Researcher: The target is a cupin domain-containing protein: MAAIGNPLSKTTATPNVNAVDAREIPELDPQPRDADGHGYVDFLASDKLSVGLAVWPRGATDHQRPHSEDEVYYVIEGRGTIRVADEDRLVQPGSLIFVGAGVEHRFHDIEDDLRVLVFWAPPHATRS

The starting antibody Fv, with heavy (HC) and light (LC) chains each numbered sequentially, is: VH: QVQLVQSGAEVKKPGASVKVSCKAFGYTSTNKIMHWVRQAPGQGLEWVGWISLSDGEINYAQKFQGRVTMTRDTSISTAYMELSRLRSDDTAVYYCARKEIDELTDEYKMYWGQGTMVTVSS VL: DIQMTQSPSSVSASVGDRVTIACRASQSVLNYLNWYQQRPGKAPQLLIYAASTLRSGVPSRFSGSGSGTDFTLTINSLQPEDFATYYCQQAIGWKSTFGGGTKLEIK

A model of the two together, with the target as the first chain:
């Protein structure tokens, strides 16, 4: 049933209706890319959380610093290792990693191009 | 069985260097970070730094910056700590330590080497 | 570097007593706080990680509490094997720091 709660019943004359905010991850292309080929885009936000997409090519150096937000990484594509504090874990498609606010972390030993969803709480763009 | 085996005790004169080795056996987790911790006689534990056996990343305590060098030989699962320009207050037992993390259960254990006594005396 | 302050530096207690040991960080370490036990002449052994999680095989008379900057190790009903030195350690970032230790002595 392609139309349940779906655009087929939608009209252009329905003002201020809450629409589903849906995104197709394969269509996102994080730009611009830095010197290491890292790219990041925030693409979804509310007052409580935000979602972005990060990419790191094979062999890239992850230069990130601790953030004031809690983060969840979900690996869509690629393979490598994440270091969180003094602990390394392999990552691969389907890996989900929580990183608490203020905890030092980075991806390293990136064996295949990483494509990673990043969930922030509170929203990345609302922290000073 | 998971274990860390360190090189033997050393006696050095002030101004010399010492290099302590730590070989890892039986580890199955991806966490290859090797910590170094020292303890002077009658004193507390002091973190010296760590090295990753996987990528060679290092982090030193500020107190040792410029005098400590950590290296590794991944072919024999061994980490090294070298301390230069030794002083009498560098006399201590030097330990290596490493986590084994069961990635299925998230349990972790901290394993310690047997310790290497380094004595600096004139 | 983050400073870790333990108190007291020593405690005299009897078998069966309850003992608390405090550890204070100079800035928040969240729950990235470990507790170690060290017997004379031995390497330290991990008791508690993540502030309150007992390592497998540690007796339930040990407990840890706290978050942020203030942490406590509690030992209920002391046993003879519990007389040792206890250390806290922060591990929030890539650099770590130990507290000064608390020596627990038989009264």
């Amino acid at each position: 049933m392609a139309a349940i709660g779906n655009p087929l019943s939608k009209t252009t004359a329905t003002p201020n209706v809450n629409a589903v905010d849906a995104r197709e991850i394969p269509e996102l292309d994080p730009q611009p890319r830095d010197a290491d080929g890292h790219g990041y885009v925030d693409f979804l936000a509310s007052d409580k959380l935000s979602v972005g997409l990060a990419v790191w090519p094979r062999g890239a150096t992850d230069h990130q610093r601790p953030h004031s937000e809690d983060e969840v990484y979900y690996v869509i594509e690629g393979r490598g290792t994440i270091r969180v504090a003094d602990e390394d874990r392999l990552v691969q498609p389907g890996s989900l990693i929580f990183v608490g606010a203020g905890v030092e972390h980075r991806f390293h030993d990136i064996e295949d191009d990483l494509r990673v969803l990043v969930f922030w709480a509170p929203p990345h763009a609302t922290r000073s | 069985q998971v274990q860390l085996v360190q090189s033997g005790a050393e006696v050095k004169k002030p101004g010399a260097s010492v290099k302590v080795s730590c070989k890892a056996f039986g580890y199955t987790s991806t966490n290859k970070i090797m910590h170094w911790v020292r303890q002077a006689p009658g004193q507390g534990l002091e973190w010296v730094g760590w090295i990753s056996l996987s990528d060679g990343e290092i982090n030193y305590a500020q107190k040792f910056q410029g005098r400590v060098t950590m290296t590794r030989d991944t072919s024999i699962s061994t980490a090294y700590m070298e301390l230069s320009r030794l002083r009498s207050d560098d006399t201590a037992v030097y330990y290596c330590a490493r986590k084994e993390i069961d990635e299925l259960t998230d349990e972790y254990k901290m394993y310690w080497g047997q310790g290497t006594m380094v004595t600096v005396s004139s | 570097d983050i400073q870790m302050t333990q108190s007291p530096s020593s405690v005299s207690a009897s078998v069966g007593d309850r003992v608390t040991i405090a550890c204070r960080a100079s800035q928040s370490v969240l729950n990235y706080l470990n507790w170690y036990q060290q017997r004379p002449g031995k390497a330290p052994q991990l008791l508690i990680y993540a502030a309150s999680t007992l390592r497998s095989g540690v007796p339930s008379r040990f407990s840890g509490s706290g978050s942020g900057t203030d942490f406590t190790l509690t030992i209920n009903s002391l046993q003879p094997e519990d007389f040792a030195t206890y250390y806290c350690q922060q591990a929030i970032g890539w650099k770590s720091t130990f507290g000064g230790g608390t020596k627990l002595e038989i009264k």

Modeller: All structures and binding effects here are computed predictions, not experimental measurements.

Researcher: What happens with HC Asn31 to Lys in CDR-H1 and LC Gly93 to His in CDR-L3?

Modeller: Predicted binding is greatly reduced. Originally, HC Asn31 grazes target Asp86, Glu87 and Asp88, and LC Gly93 grazes target Ala85, Asp86 and Glu104. The variant cannot be placed reliably, so contacts do not explain the loss.

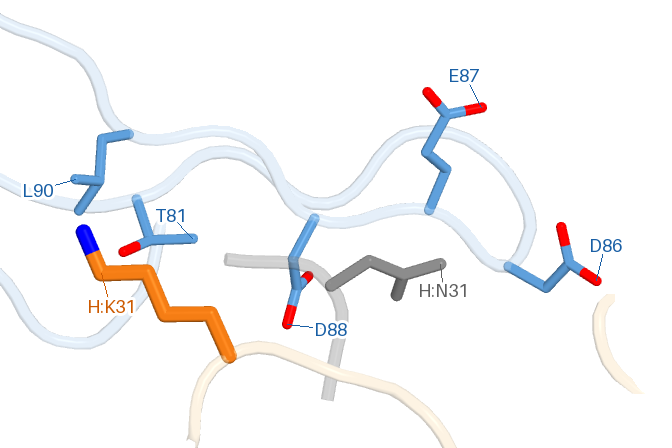
HC Asn31 to Lys overlaid on the earlier pose near target Asp86, Glu87 and Asp88, with the old side chain gray, the new orange and the target blue. Dashes in these pictures mark polar contacts in a single prediction; the discussion ignores those that don't recur across predictions.

Researcher: What about HC Asn31 to Ile, Asp55 to Thr and Ile101 to Thr, with LC Tyr32 to Asn?

Modeller: That is a far poorer predicted binder, with an uncertain pose. HC Asp55 in CDR-H2 gives up the charge that pairs with target Arg83 and Arg106. Smaller polar side chains may also weaken the packing of HC Ile101 on target Glu87 and LC Tyr32 on target Ala85 and Val103. No single change can be blamed.

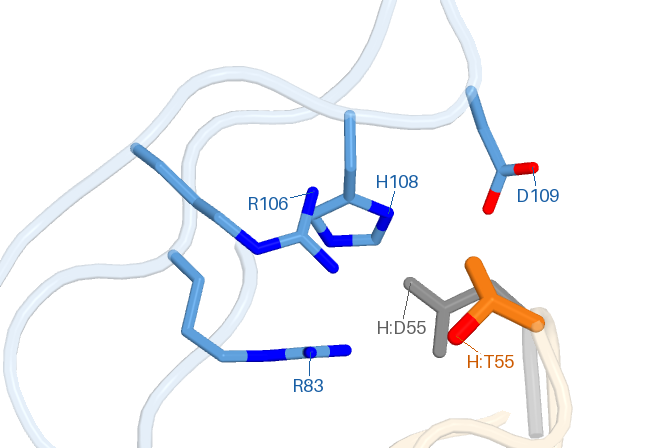
HC Asp55 to Thr overlaid on the earlier pose near target Arg83 and Arg106.

Researcher: And LC Gly93 to Met alone?

Modeller: It is expected to hurt. Glycine only brushes the target, and methionine's placement is unclear. The loop may need glycine's small size or backbone freedom.

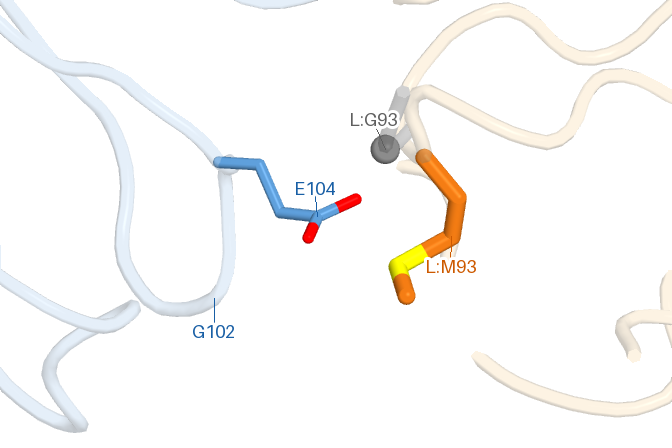
LC Gly93 to Met beside target Gly102 and Glu104.

Researcher: How does HC His35 to Thr in CDR-H1 fare?

Modeller: The calculation disfavors it. The histidine rests against target Asp86 and hydrogen-bonds to it. Threonine is probably too short to do the same, though there is no dependable pose to check.

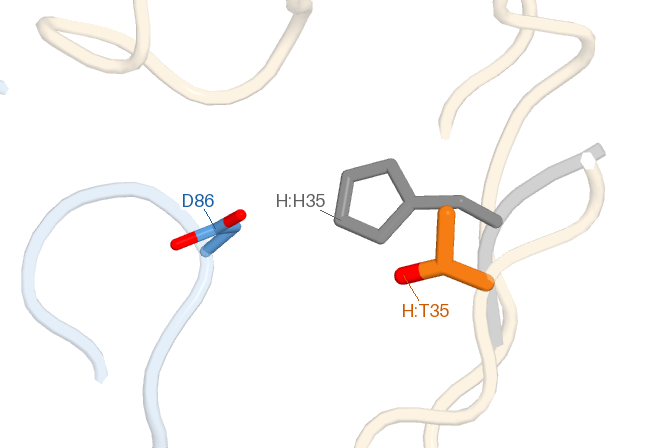
HC His35 to Thr beside target Asp86.

Researcher: What about HC Ser52 to Tyr in CDR-H2?

Modeller: It is predicted to bind much worse, so the starting design remains the best so far. Serine hydrogen-bonds to target Arg83, which HC Ile33 and Trp50 also flank. The new pose is unresolved, but a bulky ring plausibly crowds this spot.

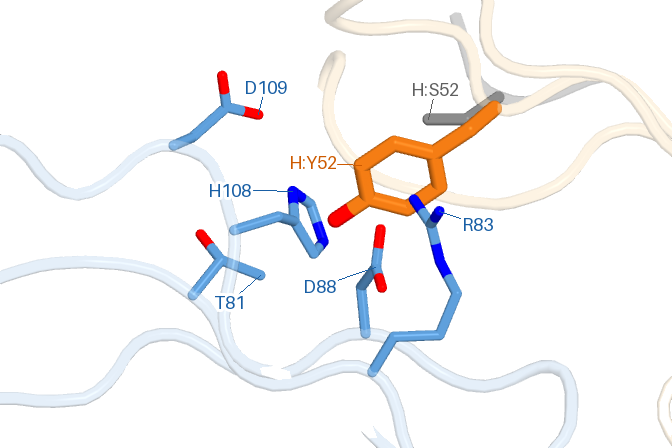
HC Ser52 to Tyr overlaid on the earlier pose near target Arg83 and Asp88.

Researcher: What do LC Ile92 to Phe and Trp94 to Phe do in CDR-L3?

Modeller: Predicted binding is greatly improved, and both carry forward. LC Phe92 keeps isoleucine's contact with target Val103 and adds Gly102. LC Phe94 still lies against target Arg83, Ala85, Glu104 and His105 and keeps its backbone hydrogen bond to Glu104, but loses tryptophan's Arg106 contact and hydrogen bond to the Ala85 backbone.

Elsewhere, HC Asn31 gains a hydrogen bond to the target Asp86 backbone, while HC Lys99 and Ile101 settle against target Glu87 and Arg89, respectively. The two rings may seat the whole antibody better, but their contributions cannot be separated.

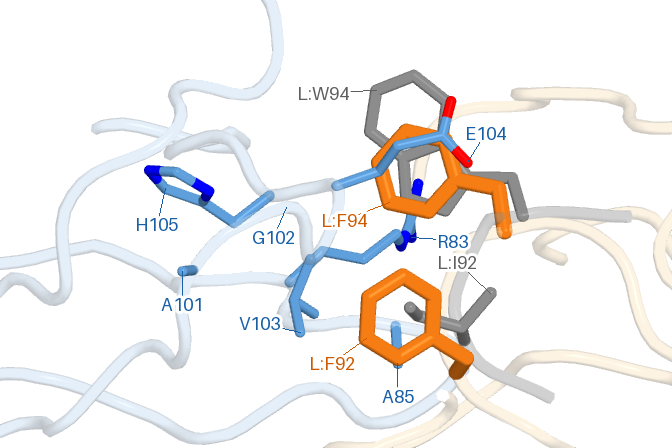
LC Ile92 to Phe and Trp94 to Phe with target Arg83, Ala85 and Gly102 through His105.

Researcher: From there, what about HC Lys99 to Val in CDR-H3 with LC Phe92 to Gln?

Modeller: The pair is strongly disfavored. Valine cannot replace lysine's salt bridges to target Asp86 and Glu87, and glutamine removes the ring covering target Gly102 and Val103. Either could matter, and no trustworthy pose emerges.

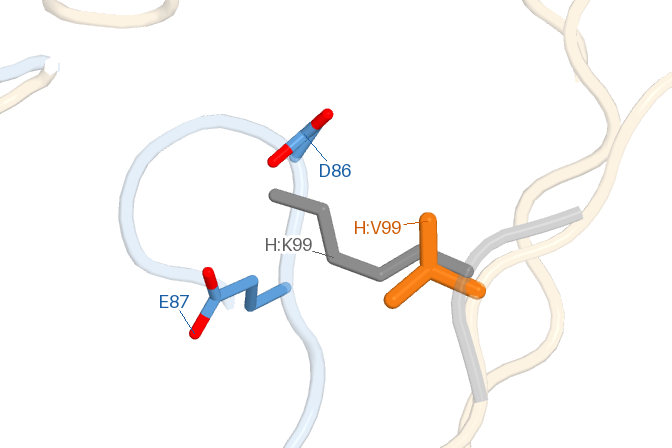
HC Lys99 to Val overlaid on the earlier pose near target Asp86 and Glu87.

Researcher: And HC Ser54 to Asp with LC Leu30 to Asn, Gly93 to Ile and Phe94 to Asp?

Modeller: This step is expected to hurt badly. With the pose uncertain, one can only infer repulsion: HC position 54 lies near target Asp88 and Asp109, and LC position 94 near target Glu104. The LC Phe94 ring also goes, as does the leucine touching target Gly100.

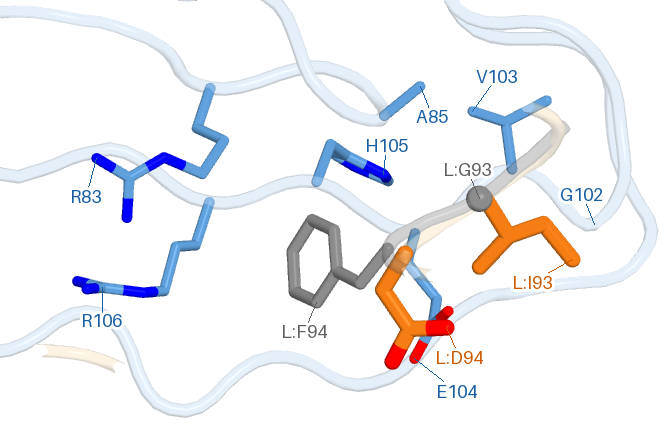
LC Phe94 to Asp and Gly93 to Ile overlaid on the earlier pose near target Arg83, Ala85 and Glu104.

Researcher: How about HC Tyr108 to His in CDR-H3?

Modeller: It is predicted to bind better and becomes the best design so far. Tyrosine leans on target Glu87 and hydrogen-bonds to it, whereas histidine only skims target Glu87 and Arg89. The contacts do not explain the gain.

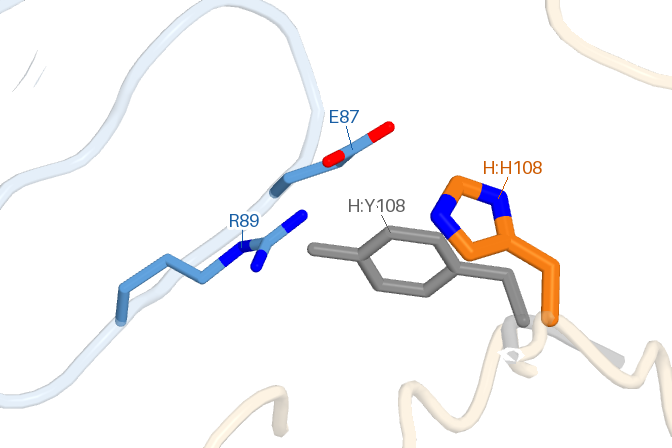
HC Tyr108 to His beside target Glu87 and Arg89.

Researcher: What comes of HC Ile33 to Phe in CDR-H1 with LC Gly93 to Ala?

Modeller: Predicted binding is sharply reduced. Phenylalanine keeps contact with target Arg83 and Asp86 and adds Glu87 and Asp88, while alanine grazes only target Glu104. However, HC Thr30 leaves target Asp88 and Leu90, and HC Asn31 loses its bond to the target Asp86 backbone. Added bulk at either position may disturb the fit.

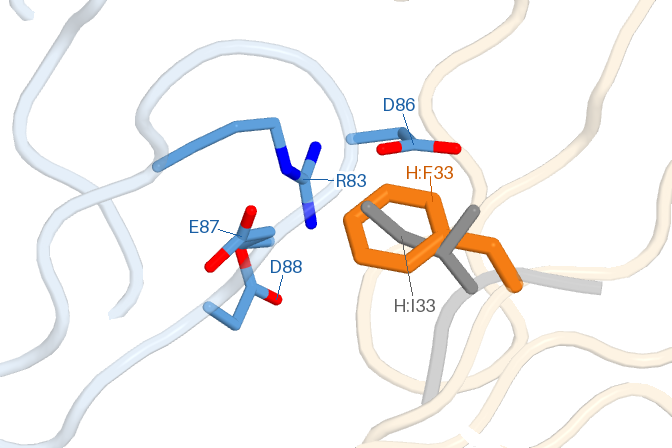
HC Ile33 to Phe among target Arg83, Asp86, Glu87 and Asp88.

Researcher: And HC Asp55 to Glu with LC Gly93 to His?

Modeller: That makes a much poorer predicted binder. Glutamate keeps the salt bridge to target Arg83 and adds a hydrogen bond to target His108, but loses the Arg106 bridge. LC His93 hardly reaches target Glu104, and HC Lys99 stops packing against target Glu87. The acid's length may matter, though losing glycine could also be responsible.

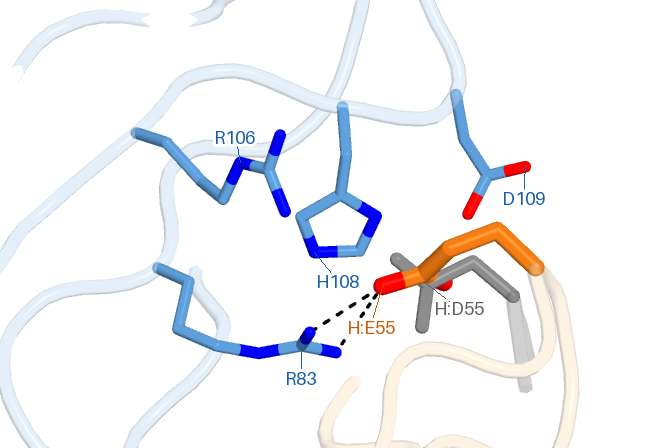
HC Asp55 to Glu beside target Arg83, Arg106 and His108.

Researcher: What about HC Thr30 to Pro and His108 to Arg, with LC Ala91 to Ser and Lys95 to Thr?

Modeller: The calculation favors this step, and all four changes carry forward. HC Arg108 forms a salt bridge with target Glu87, despite nearing the positive Arg89. HC Pro30 in CDR-H1 keeps contact with target Leu90 but drops Asp88 and Arg89. Both CDR-L3 positions stay at the fringe. The new bridge is a plausible contributor, but no variant isolates it.

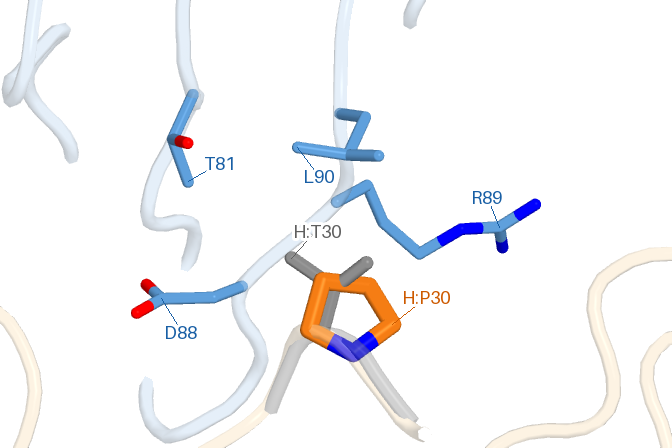
HC Thr30 to Pro beside target Asp88, Arg89 and Leu90.

Researcher: How does HC Asn31 to Val do on that design?

Modeller: It is predicted to bind worse. Asparagine now hydrogen-bonds to the backbone of target Asp86 and Asp88. Valine touches Asp88, but its side chain cannot make those bonds. That loss probably outweighs a new hydrogen bond from HC Ser54 to target Asp109.

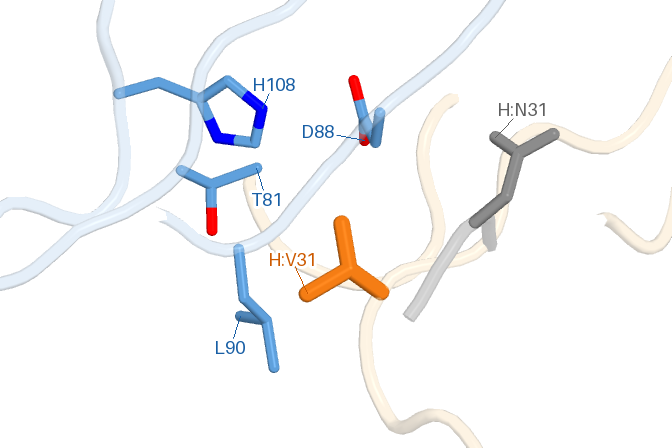
HC Asn31 to Val near target Asp88 and Leu90, with the old binder overlaid on the new pose.

Researcher: And LC Gly93 to Met in this background?

Modeller: Predicted binding is again reduced. Methionine presses against target Glu104, which glycine only brushes, yet that apparently does not make up for replacing a small, flexible residue.

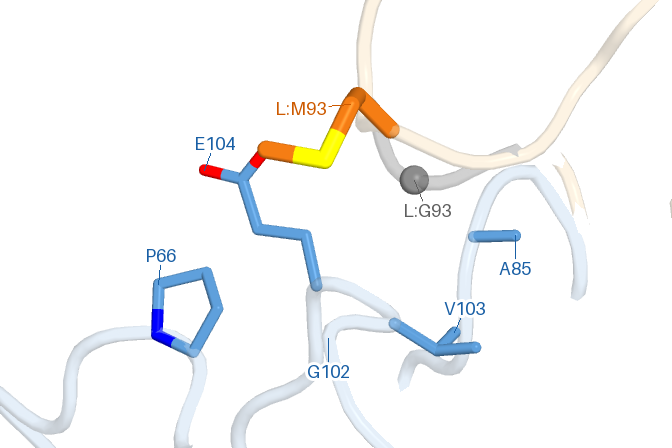
LC Gly93 to Met near target Ala85, Val103 and Glu104.

Researcher: What about HC His35 to Asn with LC Leu30 to Trp in CDR-L1?

Modeller: Together they are expected to hurt. Tryptophan keeps contact with target Gly100 and adds Phe98, and HC Ser54 gains a hydrogen bond to target Asp109. But asparagine loses histidine's hold on target Asp86, a likely cost given the earlier threonine result.

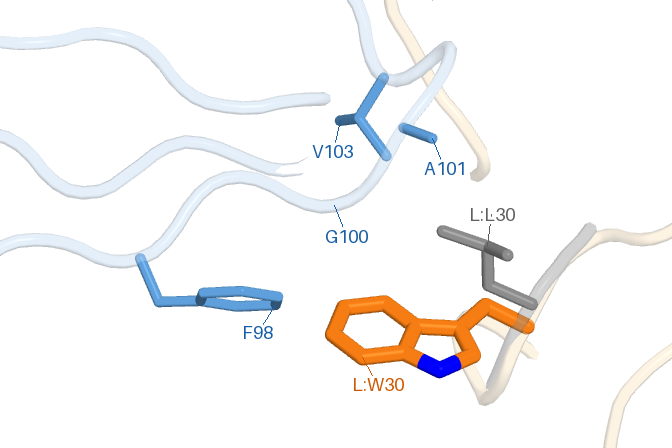
LC Leu30 to Trp beside target Phe98 and Gly100.

Researcher: Which design is best overall?

Modeller: The one carrying HC Thr30 to Pro and Tyr108 to Arg, with LC Ala91 to Ser, Ile92 to Phe, Trp94 to Phe and Lys95 to Thr. It has a confidently modelled interface and is predicted to bind far better than the start: VH: QVQLVQSGAEVKKPGASVKVSCKAFGYTSPNKIMHWVRQAPGQGLEWVGWISLSDGEINYAQKFQGRVTMTRDTSISTAYMELSRLRSDDTAVYYCARKEIDELTDERKMYWGQGTMVTVSS VL: DIQMTQSPSSVSASVGDRVTIACRASQSVLNYLNWYQQRPGKAPQLLIYAASTLRSGVPSRFSGSGSGTDFTLTINSLQPEDFATYYCQQSFGFTSTFGGGTKLEIK

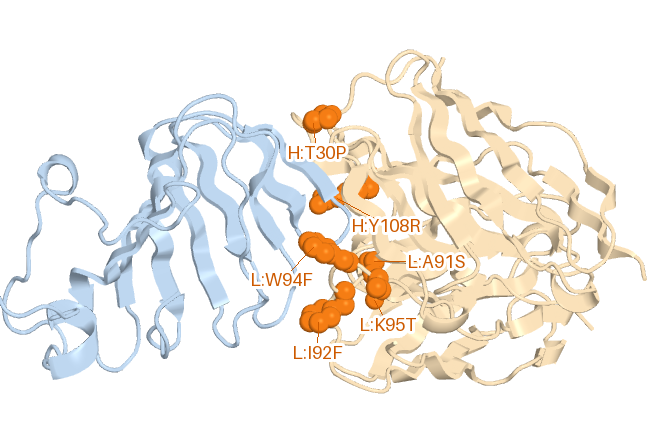
The final complex, with the target pale blue, the binder pale orange and side chains differing from the start as orange spheres.

Researcher: What does this target want from a binder?

Modeller: The predictions favor matched charges: HC Asp55 and Glu57 facing target Arg83 and Arg106, HC Lys99 facing target Asp86 and Glu87, HC Arg108 facing that same glutamate, and HC Asp106 facing target Arg89. They favor hydrogen bonding from HC Asn31 and His35 around target Asp86, and a small polar HC Ser52 at target Arg83. For packing, they prefer LC Phe92 and Phe94 together along target Gly102 to His105, with HC Ile33 and Trp50 retained against target Arg83.

They disfavor bulk at HC 52 and LC 93, and losing the hydrogen bonds at HC 31 and 35. Combined changes suggest, less firmly, avoiding a larger HC 33, lost salt bridges, or polar replacements for the two phenylalanines. Extra contacts alone do not ensure better predicted binding.